Scientist: The target is pathogenesis-related protein 1 from Pentapetalae, and the binder is a helical minibinder of 90 residues.

Target sequence: MAPQNAARAANRMPPLVWDERLAHYAQWYANQRREDCALRHSNGPYGENIFWGGGDGWIPADAVAAWVSESKWYNYWSNSCAGGQECGHYTQIVWSSTKRVGCARVVCDGGKGVFMTCNYDPPGNFIEERPY

Starting binder: SFNVMNRLQVFFANSPVGEKEMPYVKKMIKFLKEQKDKIENLSEKDLDELLEMISDFIDKLKKYGIEGISKKDLEKLLEKLLKFIEKKNQ

Computed backbone of the complex, before any changes:
Amino acid sequence: MAPQNAARAANRMPPLVWDERLAHYAQWYANQRREDCALRHSNGPYGENIFWGGGDGWIPADAVAAWVSESKWYNYWSNSCAGGQECGHYTQIVWSSTKRVGCARVVCDGGKGVFMTCNYDPPGNFIEERPY
Amino acid sequence: SFNVMNRLQVFFANSPVGEKEMPYVKKMIKFLKEQKDKIENLSEKDLDELLEMISDFIDKLKKYGIEGISKKDLEKLLEKLLKFIEKKNQ
């Protein structure tokens, strides 16, 4: 949570609050991915950031760092992302109306990697809307 | 119901594409709005399956771009979605 709230503070957004319901949802979904470790969304009712890394040494701070680093490609004035890049993890983290977050991590079967997911409520990243 | 439209909005929010791919996404959204009443009748399990088919297409669209995924590929997806929706409403 701290790195996500540091990114929000840098944009003068209120901090996210940890939500146990979102954390339970995230844990349930991470467990569903344990067998295949596929980088796929749950398609549920929450905003969602997902992460996969090969090996077993990835920690939550690594996922958040990767997501927040997308800010270097995000253009606030045009509300756009540099060509060929993805900015949606960052914009969800700093989404002004989002208030709550819950996350989970699983080490996948068969050495397939580490899967991590965070869920956000209210969801952000609505098409043609700005994060802030 | 109104929850289905919110679920679709959140789904596409979590599946962003680049500017060149956005017309495909907008066409998918238009199709789904046209099928709203039938989609509202789907069970949660059938809605999940519908979204999974769309998710698979979006993943390919993001990987290969419009250079690799043609408008005819999109038309085939929409036909597949329509058949699925109609079968589940029988």

Where does the binder sit?

Colleague: On a surface made mostly of loops, with a short stretch of strand. Every structure and every verdict on binding here is predicted, not measured. Each variant is compared with the working design, meaning the best one so far.

Scientist: Binder Ser15 lies in a loop and has no steady contact with the target. What does Ser15 to His do?

Colleague: It outperforms the starting design in silico and is carried forward. The new ring rests against target His41, which probably explains the gain, although binder Asp59 loses its salt bridge to target Arg40.

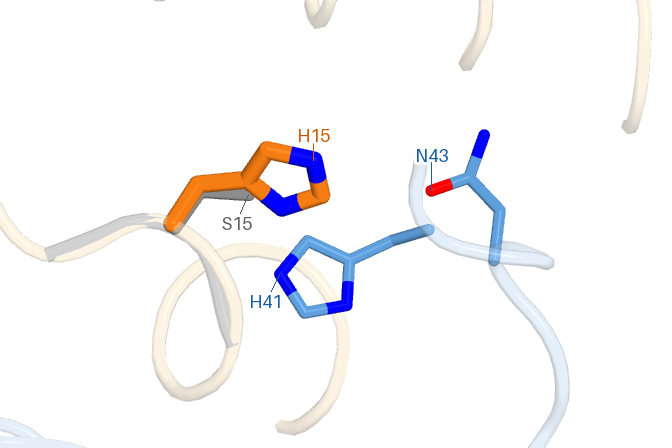
Ser15 to His, with the old side chain in gray, the new one in orange, and target His41 and Asn43 in blue. These views use one predicted model apiece and draw its polar contacts as dashes; the discussion ignores those that don't recur across predictions.

Scientist: In helix 3, binder Asp56 forms a salt bridge with target Arg40. What about Asp56 to Glu?

Colleague: Predicted stability is about the same, so Asp56 stays. The longer glutamate keeps the negative charge but makes no lasting target contact.

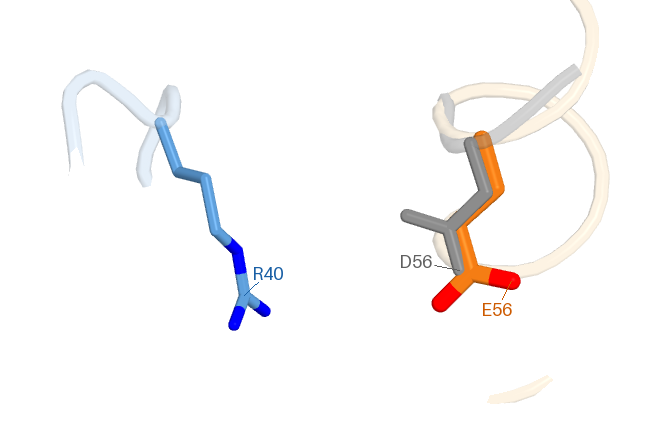
Asp56 to Glu, near target Arg40.

Scientist: Take Gln9 to Arg together with Asp59 to Ile. Gln9, in helix 1, lies against target Phe126, while Asp59, in helix 3, now has no steady partner.

Colleague: The pair is predicted to stabilize the complex, and both join the working design. Arg9 keeps the Phe126 contact and adds a salt bridge to target Glu129, while Ile59 packs against target Arg40. Either mutation, or both, could be responsible.

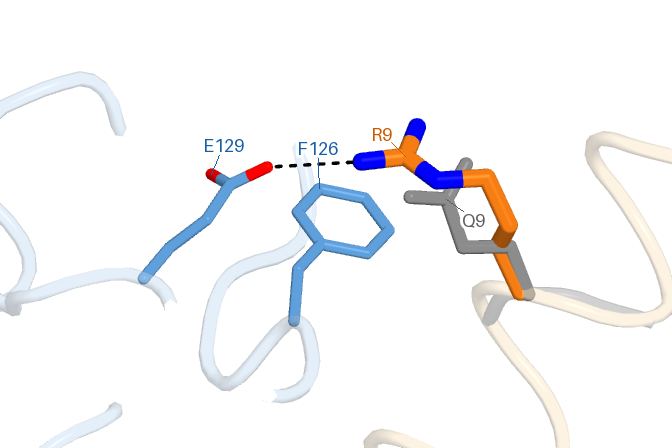
Gln9 to Arg, with target Phe126 and Glu129.

Scientist: Binder Asn14, in helix 1, touches target His41 and Gly47. Its backbone hydrogen-bonds to His41, and its side chain to the backbone of target Tyr46 and Glu48. Binder Leu51, in helix 3, touches target Asn43. What happens with Asn14 to Gly plus Leu51 to Pro?

Colleague: That variant underperforms badly in silico, and its position on the target cannot be predicted with confidence. Glycine removes the bonding amide and proline may disrupt helix 3, but their effects cannot be separated.

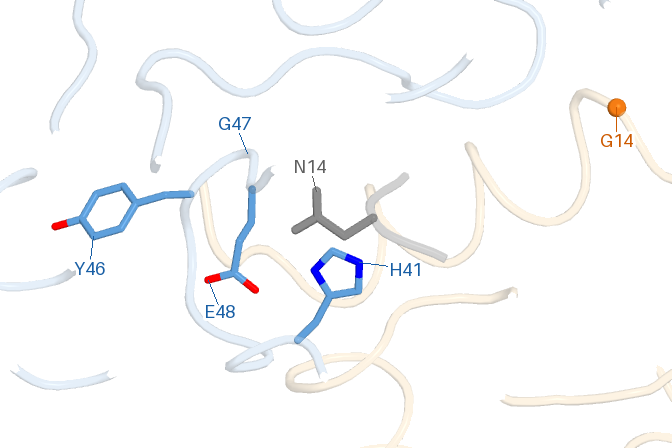
Asn14 to Gly, laid onto the earlier design's pose, with target His41, Tyr46, Gly47 and Glu48.

Scientist: And Asn14 to Gln alone, at that same set of contacts?

Colleague: It is predicted to destabilize the complex greatly, so Asn14 stays. Glutamine keeps the His41 and Tyr46 bonds, but trades the Gly47 and Glu48 contacts for backbone bonds to target Asn43 and Gly44. Binder His15 gains a bond to Asn43, while binder Val10 loses Tyr46 and Leu51 loses Asn43. One extra methylene seems to put the amide out of register.

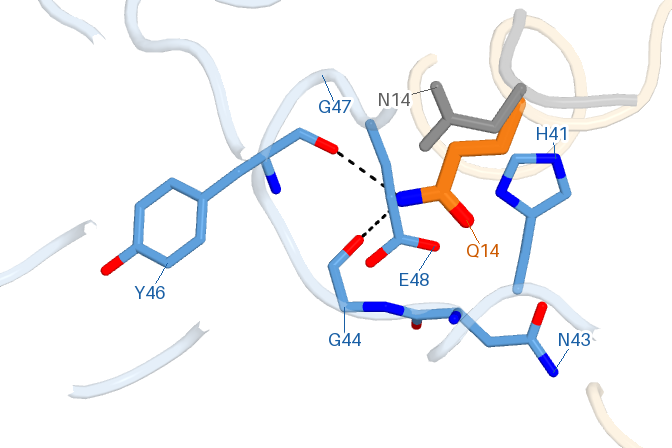
Asn14 to Gln, among target His41, Asn43, Gly44, Tyr46, Gly47 and Glu48.

Scientist: Binder Phe11, in helix 1, leans on target Asn43. How does Phe11 to Asn fare?

Colleague: It comes out level in silico and is not kept. Asn11 and binder Ser55 both gain hydrogen bonds to Asn43, perhaps making up for the lost ring.

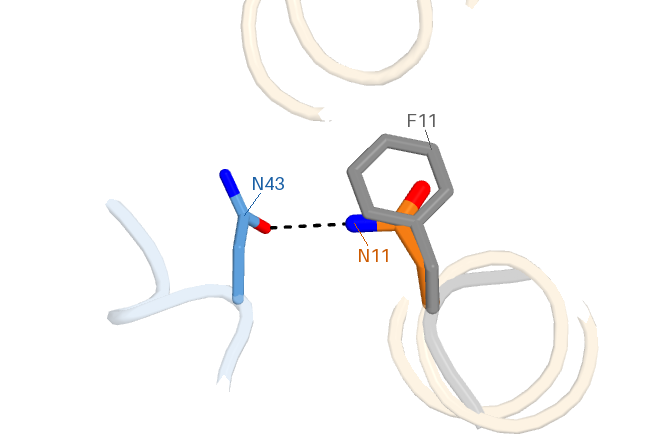
Phe11 to Asn, beside target Asn43.

Scientist: Binder Arg9 touches target Phe126 and pairs with Glu129. What about Arg9 to Lys?

Colleague: Little changes in predicted stability, and Arg9 remains. Lysine keeps the Phe126 contact without the salt bridge, which suggests that the bridge is dispensable.

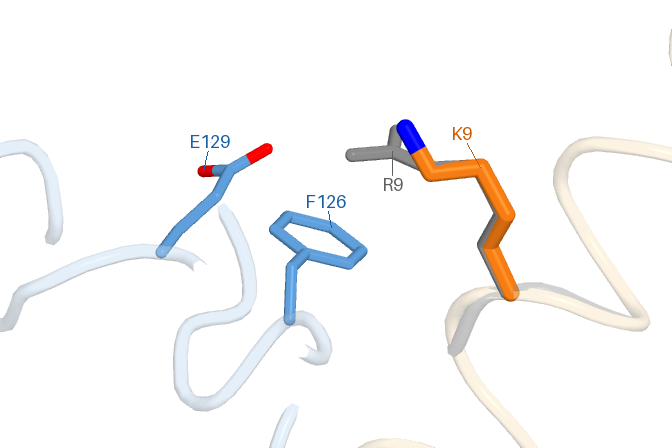
Arg9 to Lys, with target Phe126 and Glu129.

Scientist: Binder Val4, early in helix 1, has no regular contact with the target. What does Val4 to Pro do?

Colleague: It outperforms the working design in silico and is adopted. Proline makes no steady contact either, so the contacts do not explain the gain.

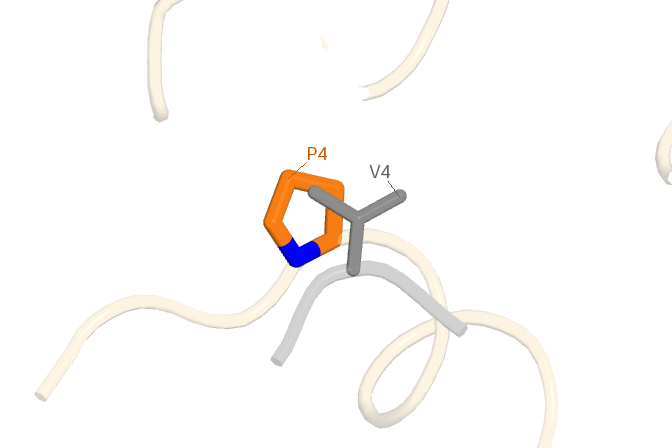
Val4 to Pro, with no target residue close enough to be drawn.

Scientist: Suppose Phe11 to Gln comes with Ala13 to Ser. Phe11 meets target Asn43, and Ala13, also in helix 1, sits against target Asn125 and Phe126.

Colleague: Together they are predicted to destabilize the complex, and neither is kept. Gln11 and binder Ser55 bond to Asn43, while binder Glu52 loses its own bond to it. Ser13 keeps alanine's contacts and bonds to the backbone of target Gly124. Burying polar groups may cost more than the new bonds repay, though neither mutation can be singled out.

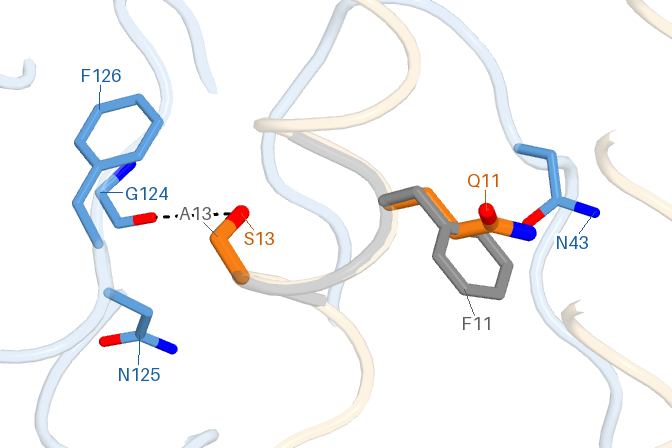
Phe11 to Gln and Ala13 to Ser, with target Asn43, Gly124, Asn125 and Phe126.

Scientist: Binder Val10, in helix 1, nestles among target Pro45, Tyr46, Pro123 and Phe126. How about Val10 to Ala?

Colleague: This variant underperforms in silico, so valine stays. Alanine reaches only Pro45, probably leaving the hydrophobic patch underfilled.

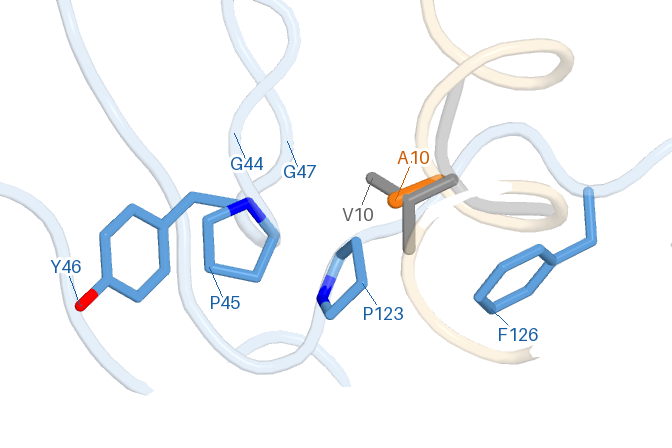
Val10 to Ala, with target Gly44, Pro45, Tyr46, Gly47, Pro123 and Phe126.

Scientist: Binder Arg7, in helix 1, bonds to the backbone of target Asn43 and lies along Gly44 and Pro45. What follows from Arg7 to Gln?

Colleague: The prediction is essentially unchanged, and Arg7 stays. Glutamine reproduces those contacts, and binder Asp48 gains a bond to Asn43. A positive charge seems unnecessary here.

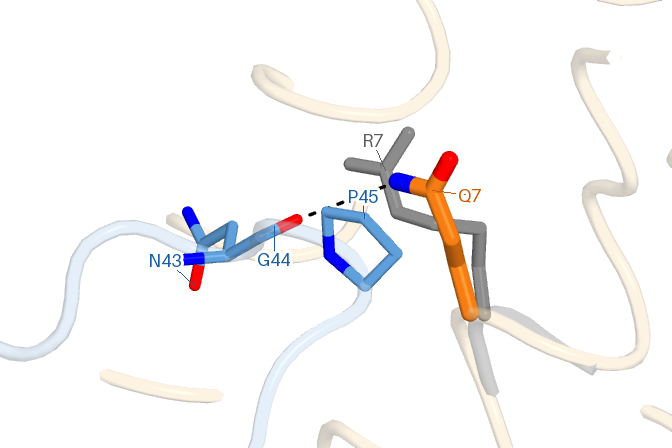
Arg7 to Gln, beside target Asn43, Gly44 and Pro45.

Scientist: What about Ala13 to Tyr with His15 to Tyr? The alanine touches target Asn125 and Phe126, and the histidine touches target His41.

Colleague: A large destabilization is predicted, and the pair is set aside. No reliable bound arrangement emerges. Tyrosine may be too bulky for alanine's place, but the change at position 15 could also be responsible.

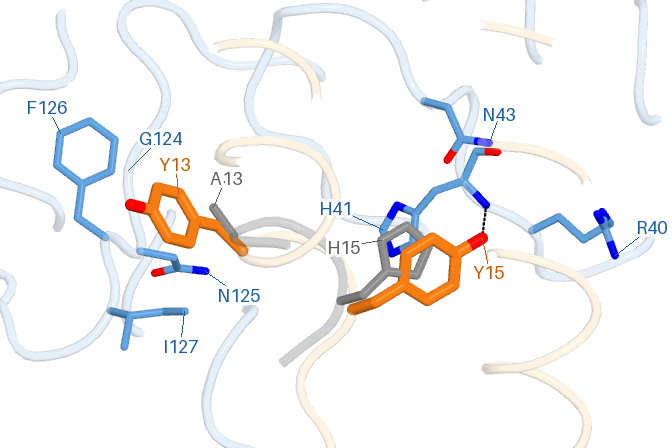
Ala13 to Tyr and His15 to Tyr, with target residues including His41, Asn125 and Phe126.

Scientist: Consider Val10 to Pro with Leu51 to Asn. Val10 occupies the target's hydrophobic patch, and Leu51 contacts target Asn43.

Colleague: The variant underperforms by a wide margin in silico and is dropped. Its placement is too uncertain to describe contacts. Proline within helix 1 could distort the binding face, and asparagine removes a hydrophobic side chain, so either may contribute.

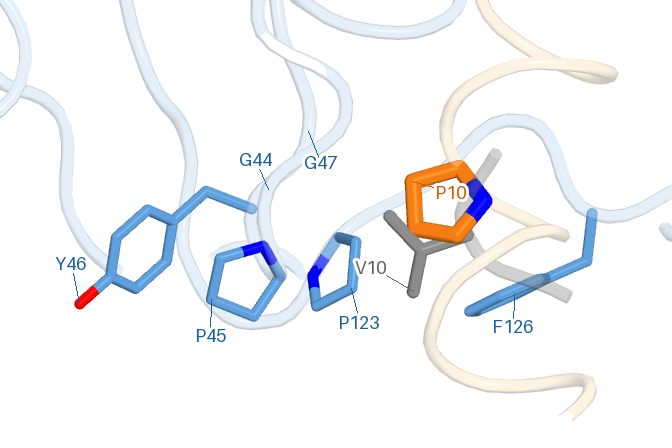
Val10 to Pro, laid onto the earlier design's pose, with target residues including Pro45, Tyr46, Pro123 and Phe126.

Scientist: Back at binder Asp56, which pairs with target Arg40, what does Asp56 to Gln do?

Colleague: It is predicted to destabilize the complex, so Asp56 remains. Glutamine only grazes Arg40, binder Ile59 loses its contact there, and binder Glu52 loses its bond to target Asn43. Since glutamate is tolerated without a steady bridge, negative charge near Arg40 may be what counts.

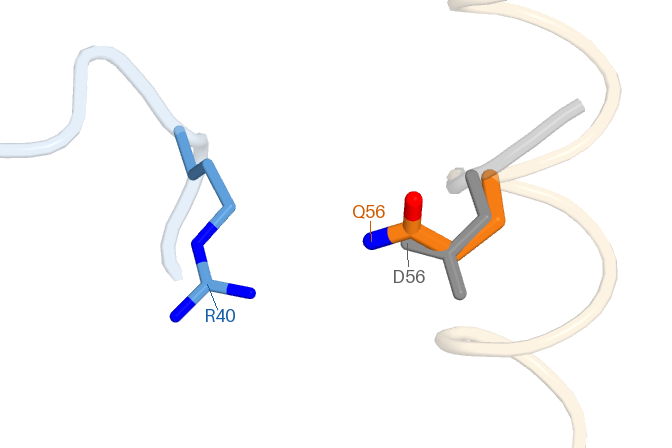
Asp56 to Gln, near target Arg40.

Scientist: And Phe11 to Val, where the ring rests on target Asn43?

Colleague: It roughly matches the working design in silico and is not adopted. Valine still touches Asn43, so a ring appears optional. Elsewhere, binder Ser55 bonds to Asn43, binder Met22 meets target Ile127, and Ile59 leaves target Arg40.

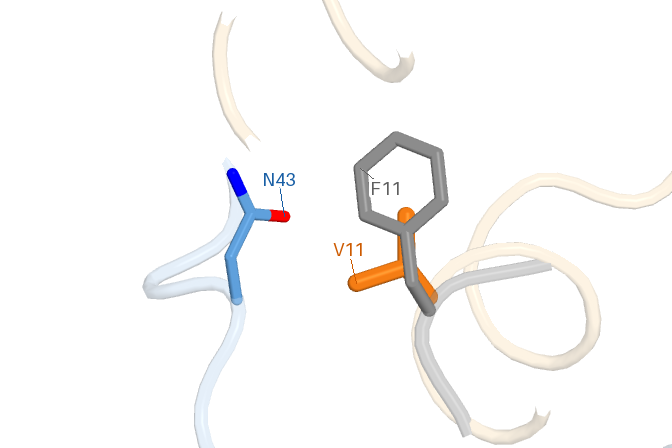
Phe11 to Val, beside target Asn43.

Scientist: How does Arg7 to Leu fare with Phe12 to Met? Arg7 runs along target Asn43, Gly44 and Pro45, while Phe12, in helix 1, just brushes target Ile127.

Colleague: The pair is neutral for predicted stability, so neither is kept. Leu7 loses the backbone bond but still covers Gly44 and Pro45, and Met12 remains marginal. Binder Asp48 bonds to Asn43, possibly compensating, while Ile59 loses target Arg40.

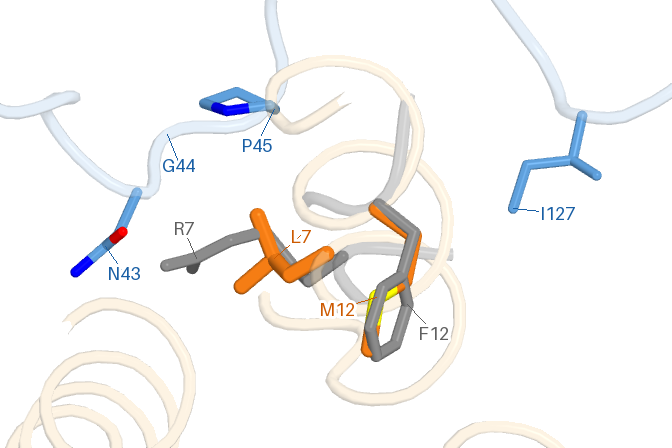
Arg7 to Leu and Phe12 to Met, with target Asn43, Gly44, Pro45 and Ile127.

Scientist: What about Arg7 to Lys, against that same target loop?

Colleague: It underperforms in silico and is discarded. Lysine hardly reaches Asn43 and leaves Gly44 and Pro45, while binder Val10 loses target Tyr46. Keeping the charge apparently cannot replace lying against the loop.

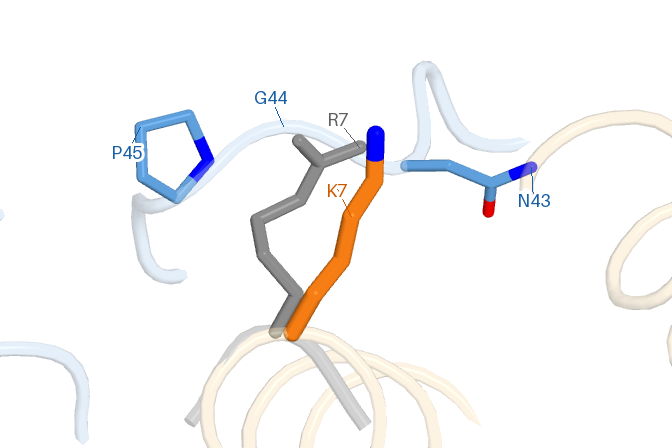
Arg7 to Lys, beside target Asn43, Gly44 and Pro45.

Scientist: Binder Lys26, in helix 2, forms a salt bridge with target Glu128. What does Lys26 to Ala do?

Colleague: Computed stability holds about steady, and Lys26 stays. The bridge disappears while binder Met22 gains contact with target Ile127, so the bridge may be minor or its loss offset.

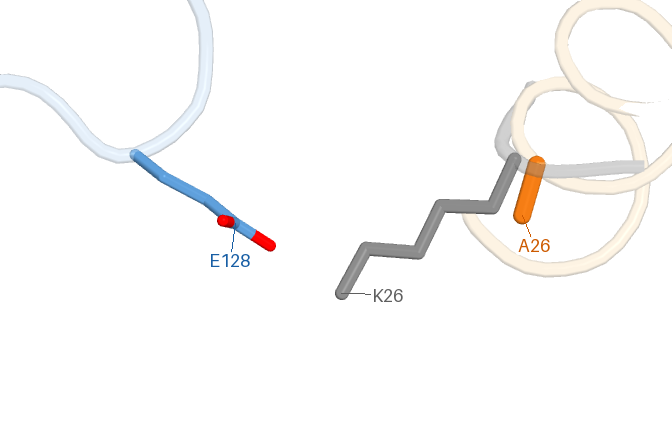
Lys26 to Ala, near target Glu128.

Scientist: And Arg7 to Met, where arginine contacts target Asn43, Gly44 and Pro45?

Colleague: It performs about equally in silico, leaving Arg7 in place. Methionine keeps only the Gly44 contact, and binder Asp48 bonds to Asn43. Every tolerated replacement at position 7 shares those features and lysine lacks them, so either may matter.

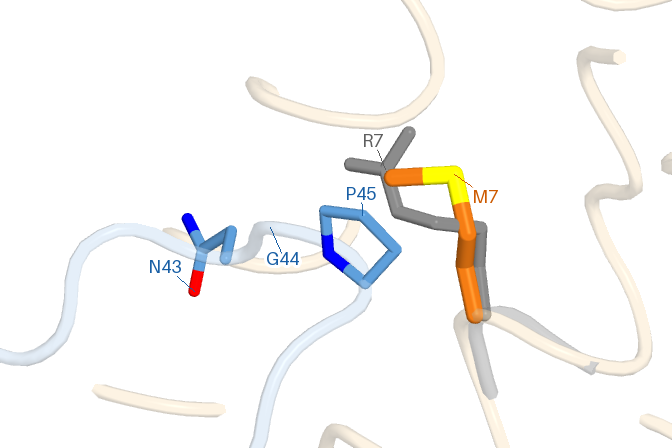
Arg7 to Met, beside target Asn43, Gly44 and Pro45.

Scientist: Which design is best overall?

Colleague: The one carrying Val4 to Pro, Gln9 to Arg, Ser15 to His and Asp59 to Ile. It far outperforms the start in silico, and its confidently predicted interface also includes a salt bridge from binder Lys62 to target Glu86.

Final binder: SFNPMNRLRVFFANHPVGEKEMPYVKKMIKFLKEQKDKIENLSEKDLDELLEMISDFIIKLKKYGIEGISKKDLEKLLEKLLKFIEKKNQ

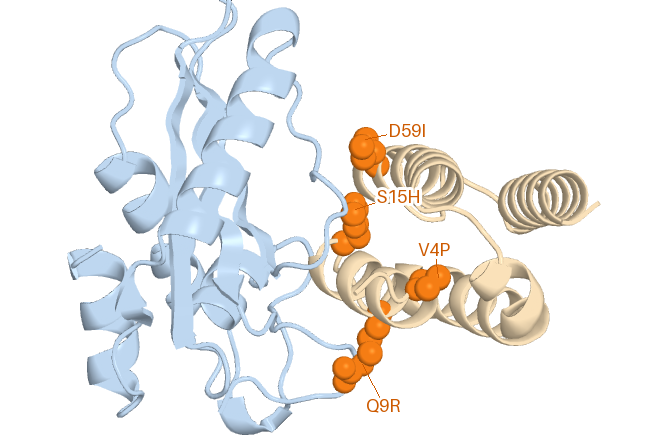
The whole final complex, with the target in pale blue, the binder in pale orange, and side chains that differ from the start as orange spheres.

Scientist: So what does this target want from a binder?

Colleague: The predictions favor a close fit along helix 1. Binder position 14 wants asparagine, whose length suits the target backbone at Tyr46 and Glu48. Position 10 wants a hydrophobic side chain such as valine, large enough to span target Pro45, Tyr46, Pro123 and Phe126. Around that core, they favor histidine at 15 against target His41, an acid at 56 near target Arg40, and proline at 4, for reasons the contacts leave open. Arg9 and Ile59 are favored together, with their shares unresolved.

Position 7 accepts varied side chains that stay against the target loop at Gly44, position 11 accepts asparagine or valine as well as phenylalanine, and the salt bridges from 9 and 26 each look optional. The predictions argue against lengthening Asn14, shrinking Val10, neutralizing Asp56 or placing lysine at 7. They also disfavor glutamine at 11 with serine at 13, tyrosines at 13 and 15, and proline at 10 or 51, although that evidence comes only from paired mutations.